Student: The target is NADH oxidase from a Flavobacteriales bacterium: MTAEELKNKIDKKSNIQIIDLREEYEFEDGSICNTNIPMGEVINRLHEINNKGEVVMFCKSGKRSKSMVFMLQKKFGLKHIQQLEGGYEAWCENN

The starting antibody Fv, numbered sequentially along each chain, is: VH: QVQLQESGPGLVAPSQSLSITCTVSGFSLTRYQVNWVRQPPGKGLEWLGMIAENGSTKYNSALKSRLSISKDNSKSQVFLKMNSLHTDDTARYYCARGDEDNLDYWGQGTTVTVSS VL: DIVLTQSPASLSASVGETVTITCRASGNVYLNNAWYQQKQGKSPQLLVYYLDRLADGVPSRFSGSGSGTQYSLKINSLQPDDFGSYYCQHYESGVITFGGGTKLEIK

Structure prediction before any mutation:
């Protein structure tokens, strides 16, 4: 999902769960959302992630979220989860 | 080109303080962490601490009372200070760039010997 | 705090052999791990991160794997240039922990 696509979904008030995978200090400096699950905590906190519908995960540049989404899709069967391409950096450039 | 270079005193007496400067180029200190790692002769790597993009710091809990990390974003410099030196603090000291939890670029390191 | 136990501490192998170095963590680490290579007299270099991702320029004969509390670095077809020390890493909440290291000697 691109930053432009996510912006459109937010503006249309679509039912989408947005998860910030960055560390707490990064989240506290500013985020797209109010939900922070650092990448190292995700597997232990899967119950906080919607089982269906749209879910998008992001990090700083997309590196953490690309690896986490791949693991969740391939090893945990959570095919509905996407990443934000280019992460928070791409979001900030477009907004 | 991303580069990090350490500059330190070489030889320091016990009980005194160590100050090392890491000068960086090819990236901004407002966008990346910098970490400090040391390696005693013939031994493994020991993480000392880091300074985040926003200036917050974390330290090795065993050394926290003796460590201070600071930076000057405009000069592209990161500073390590360690107080109350002991001969066991003899090591090669590295600074390294932190990118999303990993140390992707390292300086060449500077050797500090703590001896009378 | 996560404790990392790296094994073996030293290893000798011939060129062309395959070796595996293991890191065991005191808790689940999943993707918050990395491997570093340090050639003698040189700085460490990032080799593998997020379990199985190769850093830029790292040959595909290196691979990472693991699950839960244990992860491994595998080196296929050892080359003379692979001589050196290897360190595993865990990262959590701004804190880095290194394994004790493995010294790889090529016969």
């Amino acid at each position: 999902m691109t930053a432009e696509e996510l912006k459109n979904k937010i503006d249309k008030k679509s039912n989408i769960q947005i998860i910030d995978l960055r560390e707490e200090y990064e989240f506290e400096d500013g985020s797209i959302c109010n939900t922070n699950i650092p990448m190292g905590e995700v597997i232990n906190r899967l119950h906080e992630i919607n089982n269906k519908g749209e879910v998008v995960m992001f990090c700083k540049s997309g590196k953490r979220s690309k690896s986490m989404v791949f693991m969740l899709q391939k090893k945990f069967g959570l095919k509905h989860i996407q990443q934000l391409e280019g992460g928070y950096e791409a979001w900030c450039e477009n907004n | 080109q991303v580069q990090l270079q350490e500059s330190g005193p070489g030889l320091v007496a016990p009980s005194q303080s160590l100050s090392i400067t890491c000068t960086v180029s090819g990236f901004s200190l407002t966008r990346y962490q910098v970490n400090w790692v040391r390696q005693p002769p013939g031994k493994g790597l020991e993480w000392l601490g880091m300074i985040a993009e926003n200036g917050s710091t974390k330290y090795n809990s065993a050394l926290k009372s003796r460590l201070s990390i600071s930076k000057d974003n405009s000069k592209s410099q990161v500073f390590l200070k360690m107080n109350s030196l002991h001969t066991d603090d003899t090591a090669r000291y590295y600074c390294a760039r932190g990118d999303e939890d990993n140390l992707d670029y390292w300086g060449q390191g500077t050797t500090v010997t703590v001896s009378s | 705090d996560i404790v990392l136990t790296q094994s073996p501490a030293s290893l000798s192998a011939s060129v062309g052999e395959t070796v595996t170095i293991t890191c065991r963590a005191s808790g689940n680490v999943y993707l918050n791990n990395a491997w570093y290579q340090q050639k003698q007299g040189k700085s460490p270099q990032l080799l593998v991160y997020y379990l199985d991702r190769l850093a830029d320029g790292v040959p595909s004969r290196f691979s990472g794997s693991g699950s839960g509390t244990q992860y491994s670095l595998k080196i296929n077809s050892l080359q003379p240039d692979d001589f050196g020390s290897y360190y595993c890493q865990h990262y959590e909440s701004g804190v880095i922990t290194f394994g004790g290291g493995t010294k790889l000697e090529i016969k």

Tutor: The structures here are computed, so every effect on binding is a prediction rather than a measurement.

Student: In the first trial, does light-chain R53F+Y91W help or hurt?

Tutor: It hurts predicted binding. F53 rests against target S67, giving up arginine's hydrogen bond there but removing a positive charge near target K66. W91 keeps tyrosine's contact with target E23 and also reaches M39. Neither mutation can be blamed separately, and the starting sequence remains the working design.

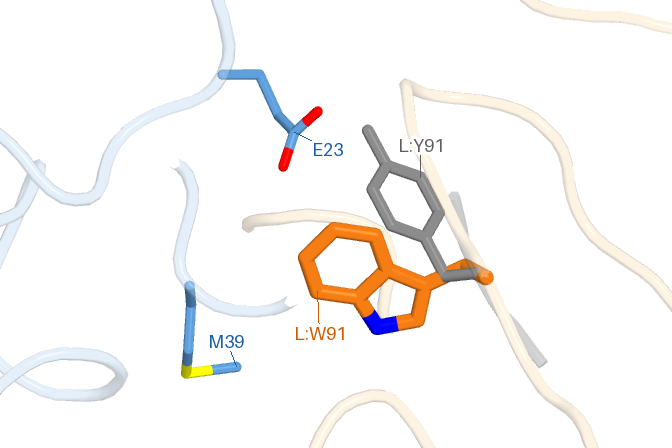
Light-chain Y91W beside target E23 and M39, with the old side chain gray, the new one orange and target residues blue. Here and below, any dashes link polar atoms that lie close in one sampled model; the text counts only contacts that most of the models share.

Student: Would heavy-chain Q33E+S56I make a stronger or weaker binder?

Tutor: Stronger, by prediction. E33 keeps the hydrogen bond to target Y25 and now packs against it, as does I56, where serine only grazed it. Light-chain Y91 gains a hydrogen bond to that same tyrosine, while heavy-chain D99 gains a salt bridge to target K60. Enclosing Y25 may outweigh placing E33 near the negative target E26. Both mutations enter the working design.

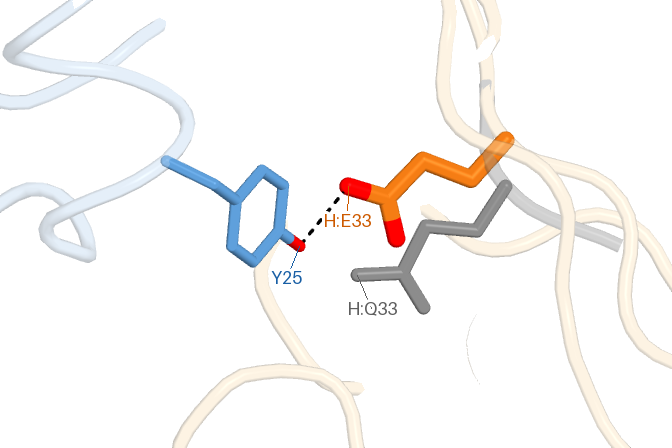
Heavy-chain Q33E beside target Y25.

Student: What would you anticipate from light-chain Y91D?

Tutor: A decline in predicted binding. Tyrosine lies against target E23 and hydrogen-bonds to target Y25. Aspartate does neither and brings its negative charge close to E23, so lost packing and repulsion probably both contribute. Y91 stays.

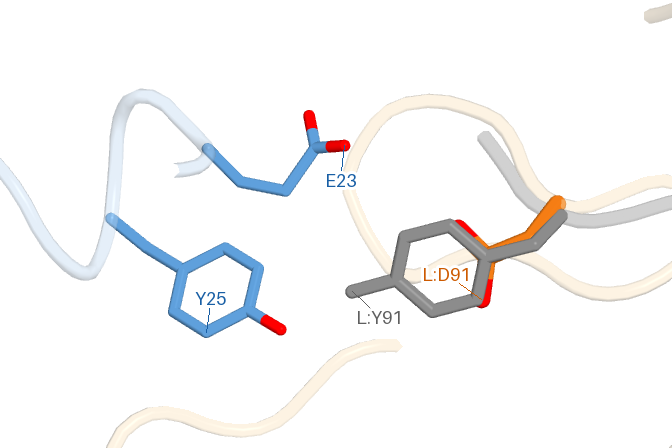
Light-chain Y91D with target E23 and Y25.

Student: Does binding survive heavy-chain E100W + light-chain L31M+Y50Q intact?

Tutor: No, it is predicted to weaken sharply. In the working design, E100 hydrogen-bonds to target S61 and the K63 backbone and forms a salt bridge with R64. L31 covers target M39, S67, M68 and M71, while Y50 lies against target M39, K63, R64 and S67. The mutant cannot be placed reliably, so its contacts are unknown. All three mutations are dropped.

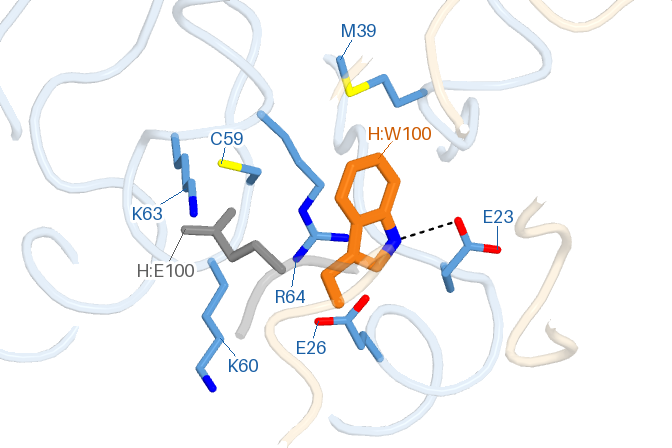
Heavy-chain E100W among target residues including K60, K63 and R64.

Student: Does heavy-chain N54T+D99L help or hurt?

Tutor: It hurts badly in the model. T54 touches target D29 much as asparagine does. L99, however, loses aspartate's salt bridges to target K60 and K63 and hardly reaches K63. Removing the acid from those lysines is the likelier cause, though this pair cannot prove it. Neither is kept.

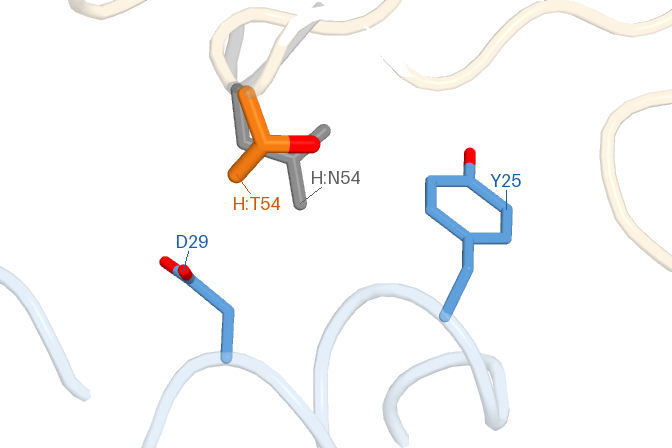
Heavy-chain N54T near target Y25 and D29.

Student: With light-chain Y30T+N32Q+Y50R, would you call the binder stronger or weaker?

Tutor: Much weaker, as modeled. T30 loses tyrosine's contact with target I43. Q32 gains packing against target M39, but R50 lets go of M39 and S67 and sets a positive side chain against target K63 and R64, plausibly a poor match. Heavy-chain D99 also loses its salt bridge to target K60. The working design is unchanged.

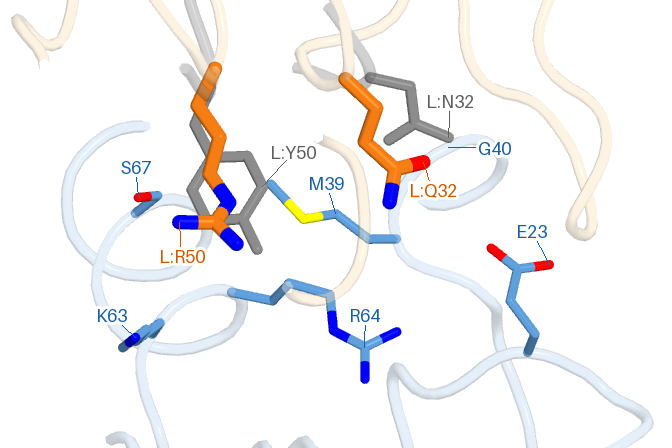
Light-chain Y50R and N32Q with target residues including M39, K63, R64 and S67.

Student: What outcome would you expect from heavy-chain D101N?

Tutor: An improvement in computed binding. Aspartate forms a salt bridge with target R64 but also sits near the negative target E23. Asparagine, similar in size and uncharged, still holds R64 through a hydrogen bond. Relieving the repulsion seems to be worth more than the salt bridge, and N101 is carried forward.

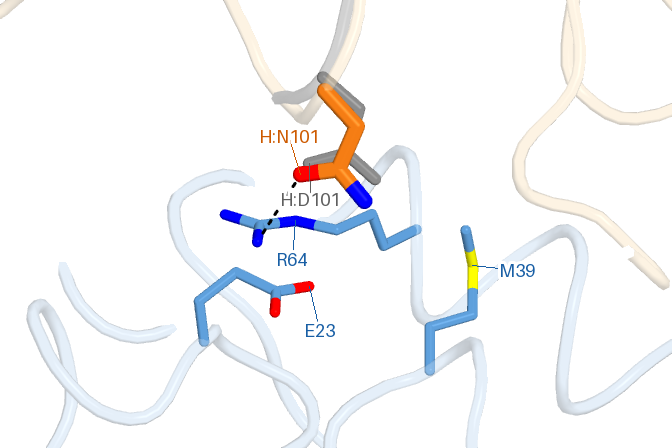
Heavy-chain D101N with target E23, M39 and R64.

Student: Does binding hold up under heavy-chain N54G+G98L + light-chain Y30V?

Tutor: Yes, and it is predicted to improve. V30 gives up a hydrogen bond to target N44 but keeps contact with I43 and adds G40, a surface that may suit a compact nonpolar group. G54 largely withdraws from target D29, and L98 just brushes target Y25. Heavy-chain E100 and N101 gain packing on target S61 and R64 respectively, while heavy-chain E33 and I56 lose theirs on Y25. The credit cannot be divided, and all three join the working design.

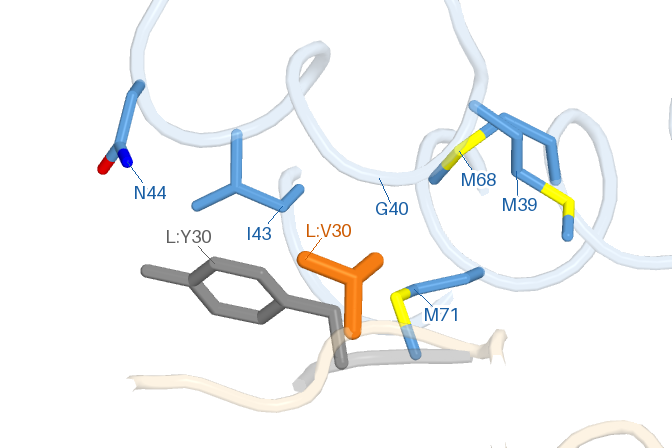
Light-chain Y30V with target residues including G40, I43 and N44.

Student: Does light-chain L31M+G94D help or hurt?

Tutor: It hurts predicted binding greatly, and the contacts don't show why. M31 meets the same target residues as leucine, namely M39, S67, M68 and M71, and D94 packs against target Y25, which glycine only skims. Methionine's flexibility, the added charge or the loss of glycine's backbone freedom could each matter. Both mutations are discarded.

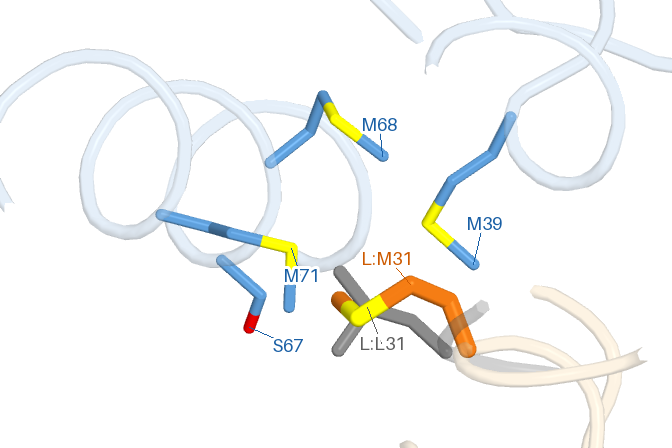
Light-chain L31M against target M39, S67, M68 and M71.

Student: Would light-chain L51F give a stronger or weaker binder?

Tutor: Neither; the prediction is comparable to before. Neither leucine nor phenylalanine makes lasting contact with the target, so the ring apparently has nothing to add. L51 stays.

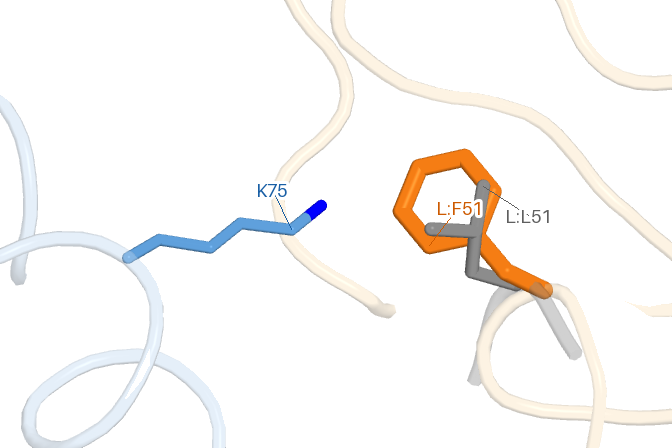
Light-chain L51F with target K75.

Student: What would you anticipate for light-chain R53S?

Tutor: Essentially no change in modeled binding. Serine removes the positive charge near target K66 and only grazes S67. That repulsion may be too mild to matter, and the working design keeps R53.

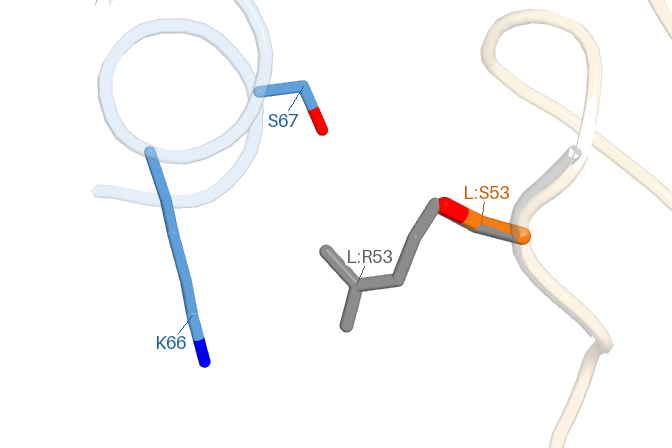
Light-chain R53S beside target K66 and S67.

Student: Does binding survive heavy-chain N102L + light-chain Y91H+S93G?

Tutor: Yes, it is predicted to stay intact. H91 remains against target E23 but loses the hydrogen bond to Y25. G93 keeps serine's hydrogen bond to E23, which uses the backbone and needs no side chain. L102 makes only glancing contact with target K63, and heavy-chain D99 switches its salt bridge from target K63 to K60. With no net gain, none is adopted.

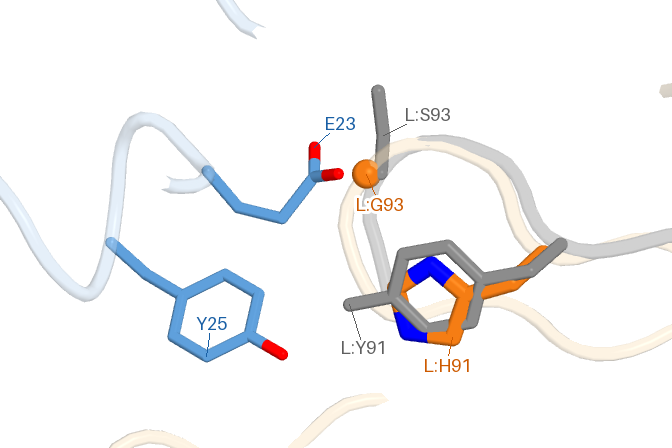
Light-chain Y91H and S93G with target E23 and Y25.

Student: Does heavy-chain N101R + light-chain L31D+Y91N help or hurt?

Tutor: It hurts severely in the prediction. R101 gains a salt bridge to target E23 but brings positive charge beside target R64. D31 retains only target M39 from leucine's contacts, and a carboxylate probably suits that methionine-rich patch poorly. N91 loses hold of target E23 and Y25, and light-chain V30 comes away from target G40 and I43. Any of these could contribute, and the set is dropped.

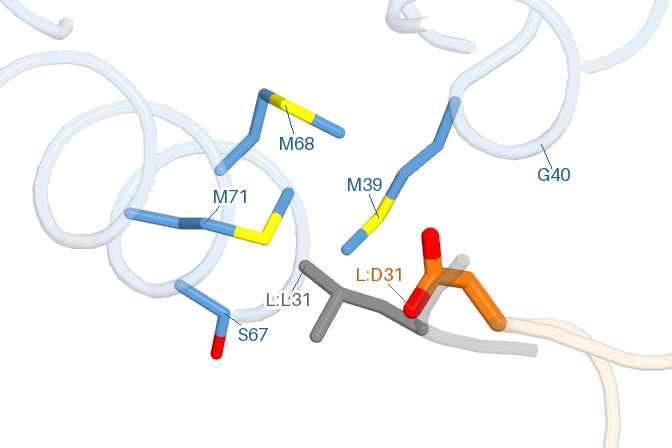
Light-chain L31D with target M39, G40, S67, M68 and M71.

Student: If light-chain L31G+Y50L were made, would the binder be stronger or weaker?

Tutor: Weaker, the model suggests. L50 meets the same target residues as tyrosine, but G31 scarcely reaches target M39 and loses S67, M68 and M71. Uncovering that patch is the likelier explanation, although the lost ring may also count. L31 and Y50 remain.

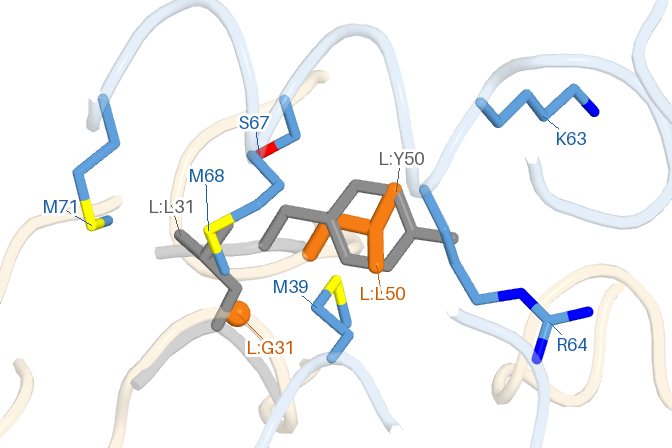
Light-chain Y50L and L31G with target M39, K63, R64, S67, M68 and M71.

Student: What would you expect of light-chain N33L?

Tutor: Essentially no change in predicted binding. The position has no persistent target contact with either side chain, which probably explains the indifference. N33 is retained.

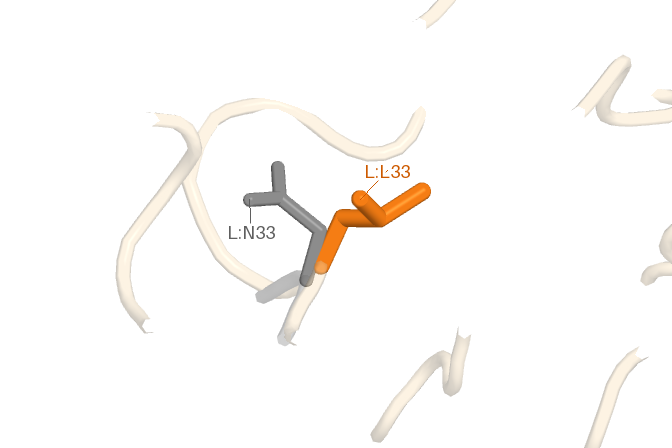
Light-chain N33L, with no target residue near enough to draw.

Student: Does binding come through heavy-chain R31K + light-chain R53G intact?

Tutor: Yes, intact as modeled. K31 keeps the backbone hydrogen bond to target K60 but loses the salt bridge to E89. G53 removes the charge near target K66 and makes no regular contact. The salt bridge looks dispensable, unless the two effects cancel. Neither mutation is taken up.

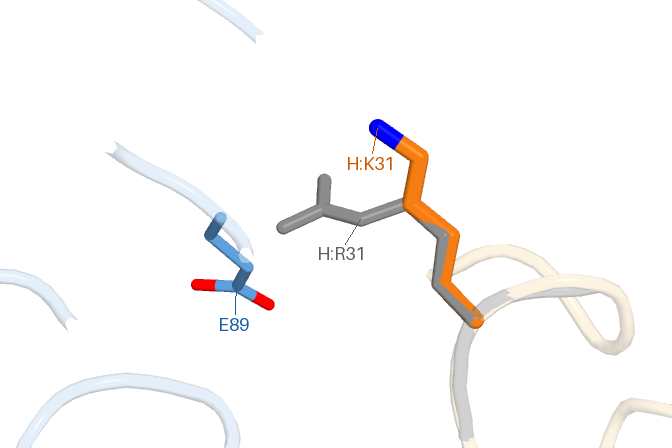
Heavy-chain R31K with target E89.

Student: Does light-chain Y91H alone help or hurt?

Tutor: Neither, by prediction. Histidine keeps the packing against target E23 and loses the hydrogen bond to Y25, while heavy-chain N101 gains a hydrogen bond to E23. A modestly sized ring here may matter more than tyrosine's hydroxyl. The working design keeps Y91.

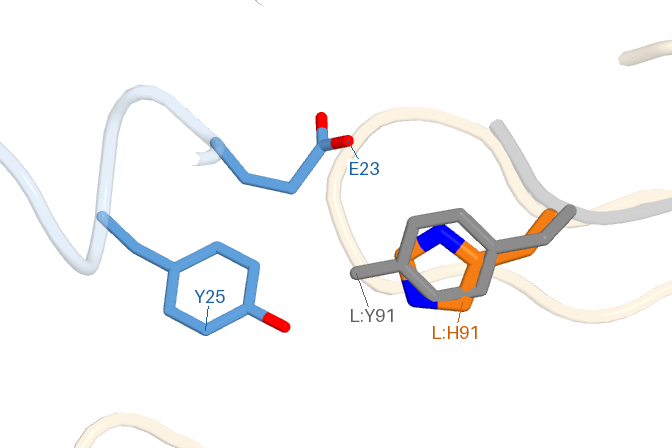
Light-chain Y91H beside target E23 and Y25.

Student: Which design comes out best overall?

Tutor: The one carrying heavy-chain Q33E+N54G+S56I+G98L+D101N and light-chain Y30V. It is predicted to bind far better than the start, and its interface is modeled with confidence. Its sequence is: VH: QVQLQESGPGLVAPSQSLSITCTVSGFSLTRYEVNWVRQPPGKGLEWLGMIAEGGITKYNSALKSRLSISKDNSKSQVFLKMNSLHTDDTARYYCARLDENNLDYWGQGTTVTVSS VL: DIVLTQSPASLSASVGETVTITCRASGNVVLNNAWYQQKQGKSPQLLVYYLDRLADGVPSRFSGSGSGTQYSLKINSLQPDDFGSYYCQHYESGVITFGGGTKLEIK

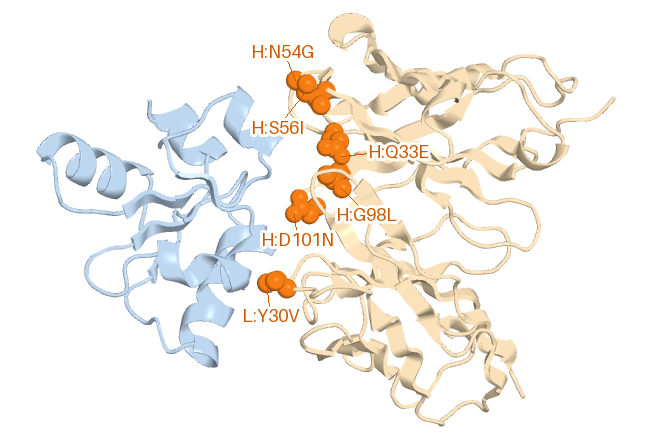
The whole final complex, with the target pale blue, the binder pale orange and side chains that differ from the start as orange spheres.

Student: So what does this target want from a binder?

Tutor: The predictions favor acids at heavy-chain 99 and 100, facing the target's basic stretch from K60 to R64, where E100 also hydrogen-bonds to the backbone. At heavy-chain 101, between the opposite charges of target E23 and R64, they favor neutral asparagine, the only gain traced to a single mutation. Target Y25 is held by a hydrogen bond from heavy-chain E33 and by packing from heavy-chain M50 and A52.

On the light-chain side, they favor nonpolar and aromatic cover: valine at 30 against target G40 and I43, leucine at 31 on target M39, M68 and M71, and tyrosine at 50 along target K63, R64 and S67. Light-chain 91 accepts tyrosine or histidine against target E23. The substitutions at light-chain 33 and 51 make little difference, nor does shrinking light-chain 53.

They disfavor aspartate at light-chain 91. With less certainty, because those mutations come in groups, they also argue against removing the heavy-chain acids at 99 and 100, replacing light-chain L31 even with methionine, or putting arginine at light-chain 50 beside the target's positive charges.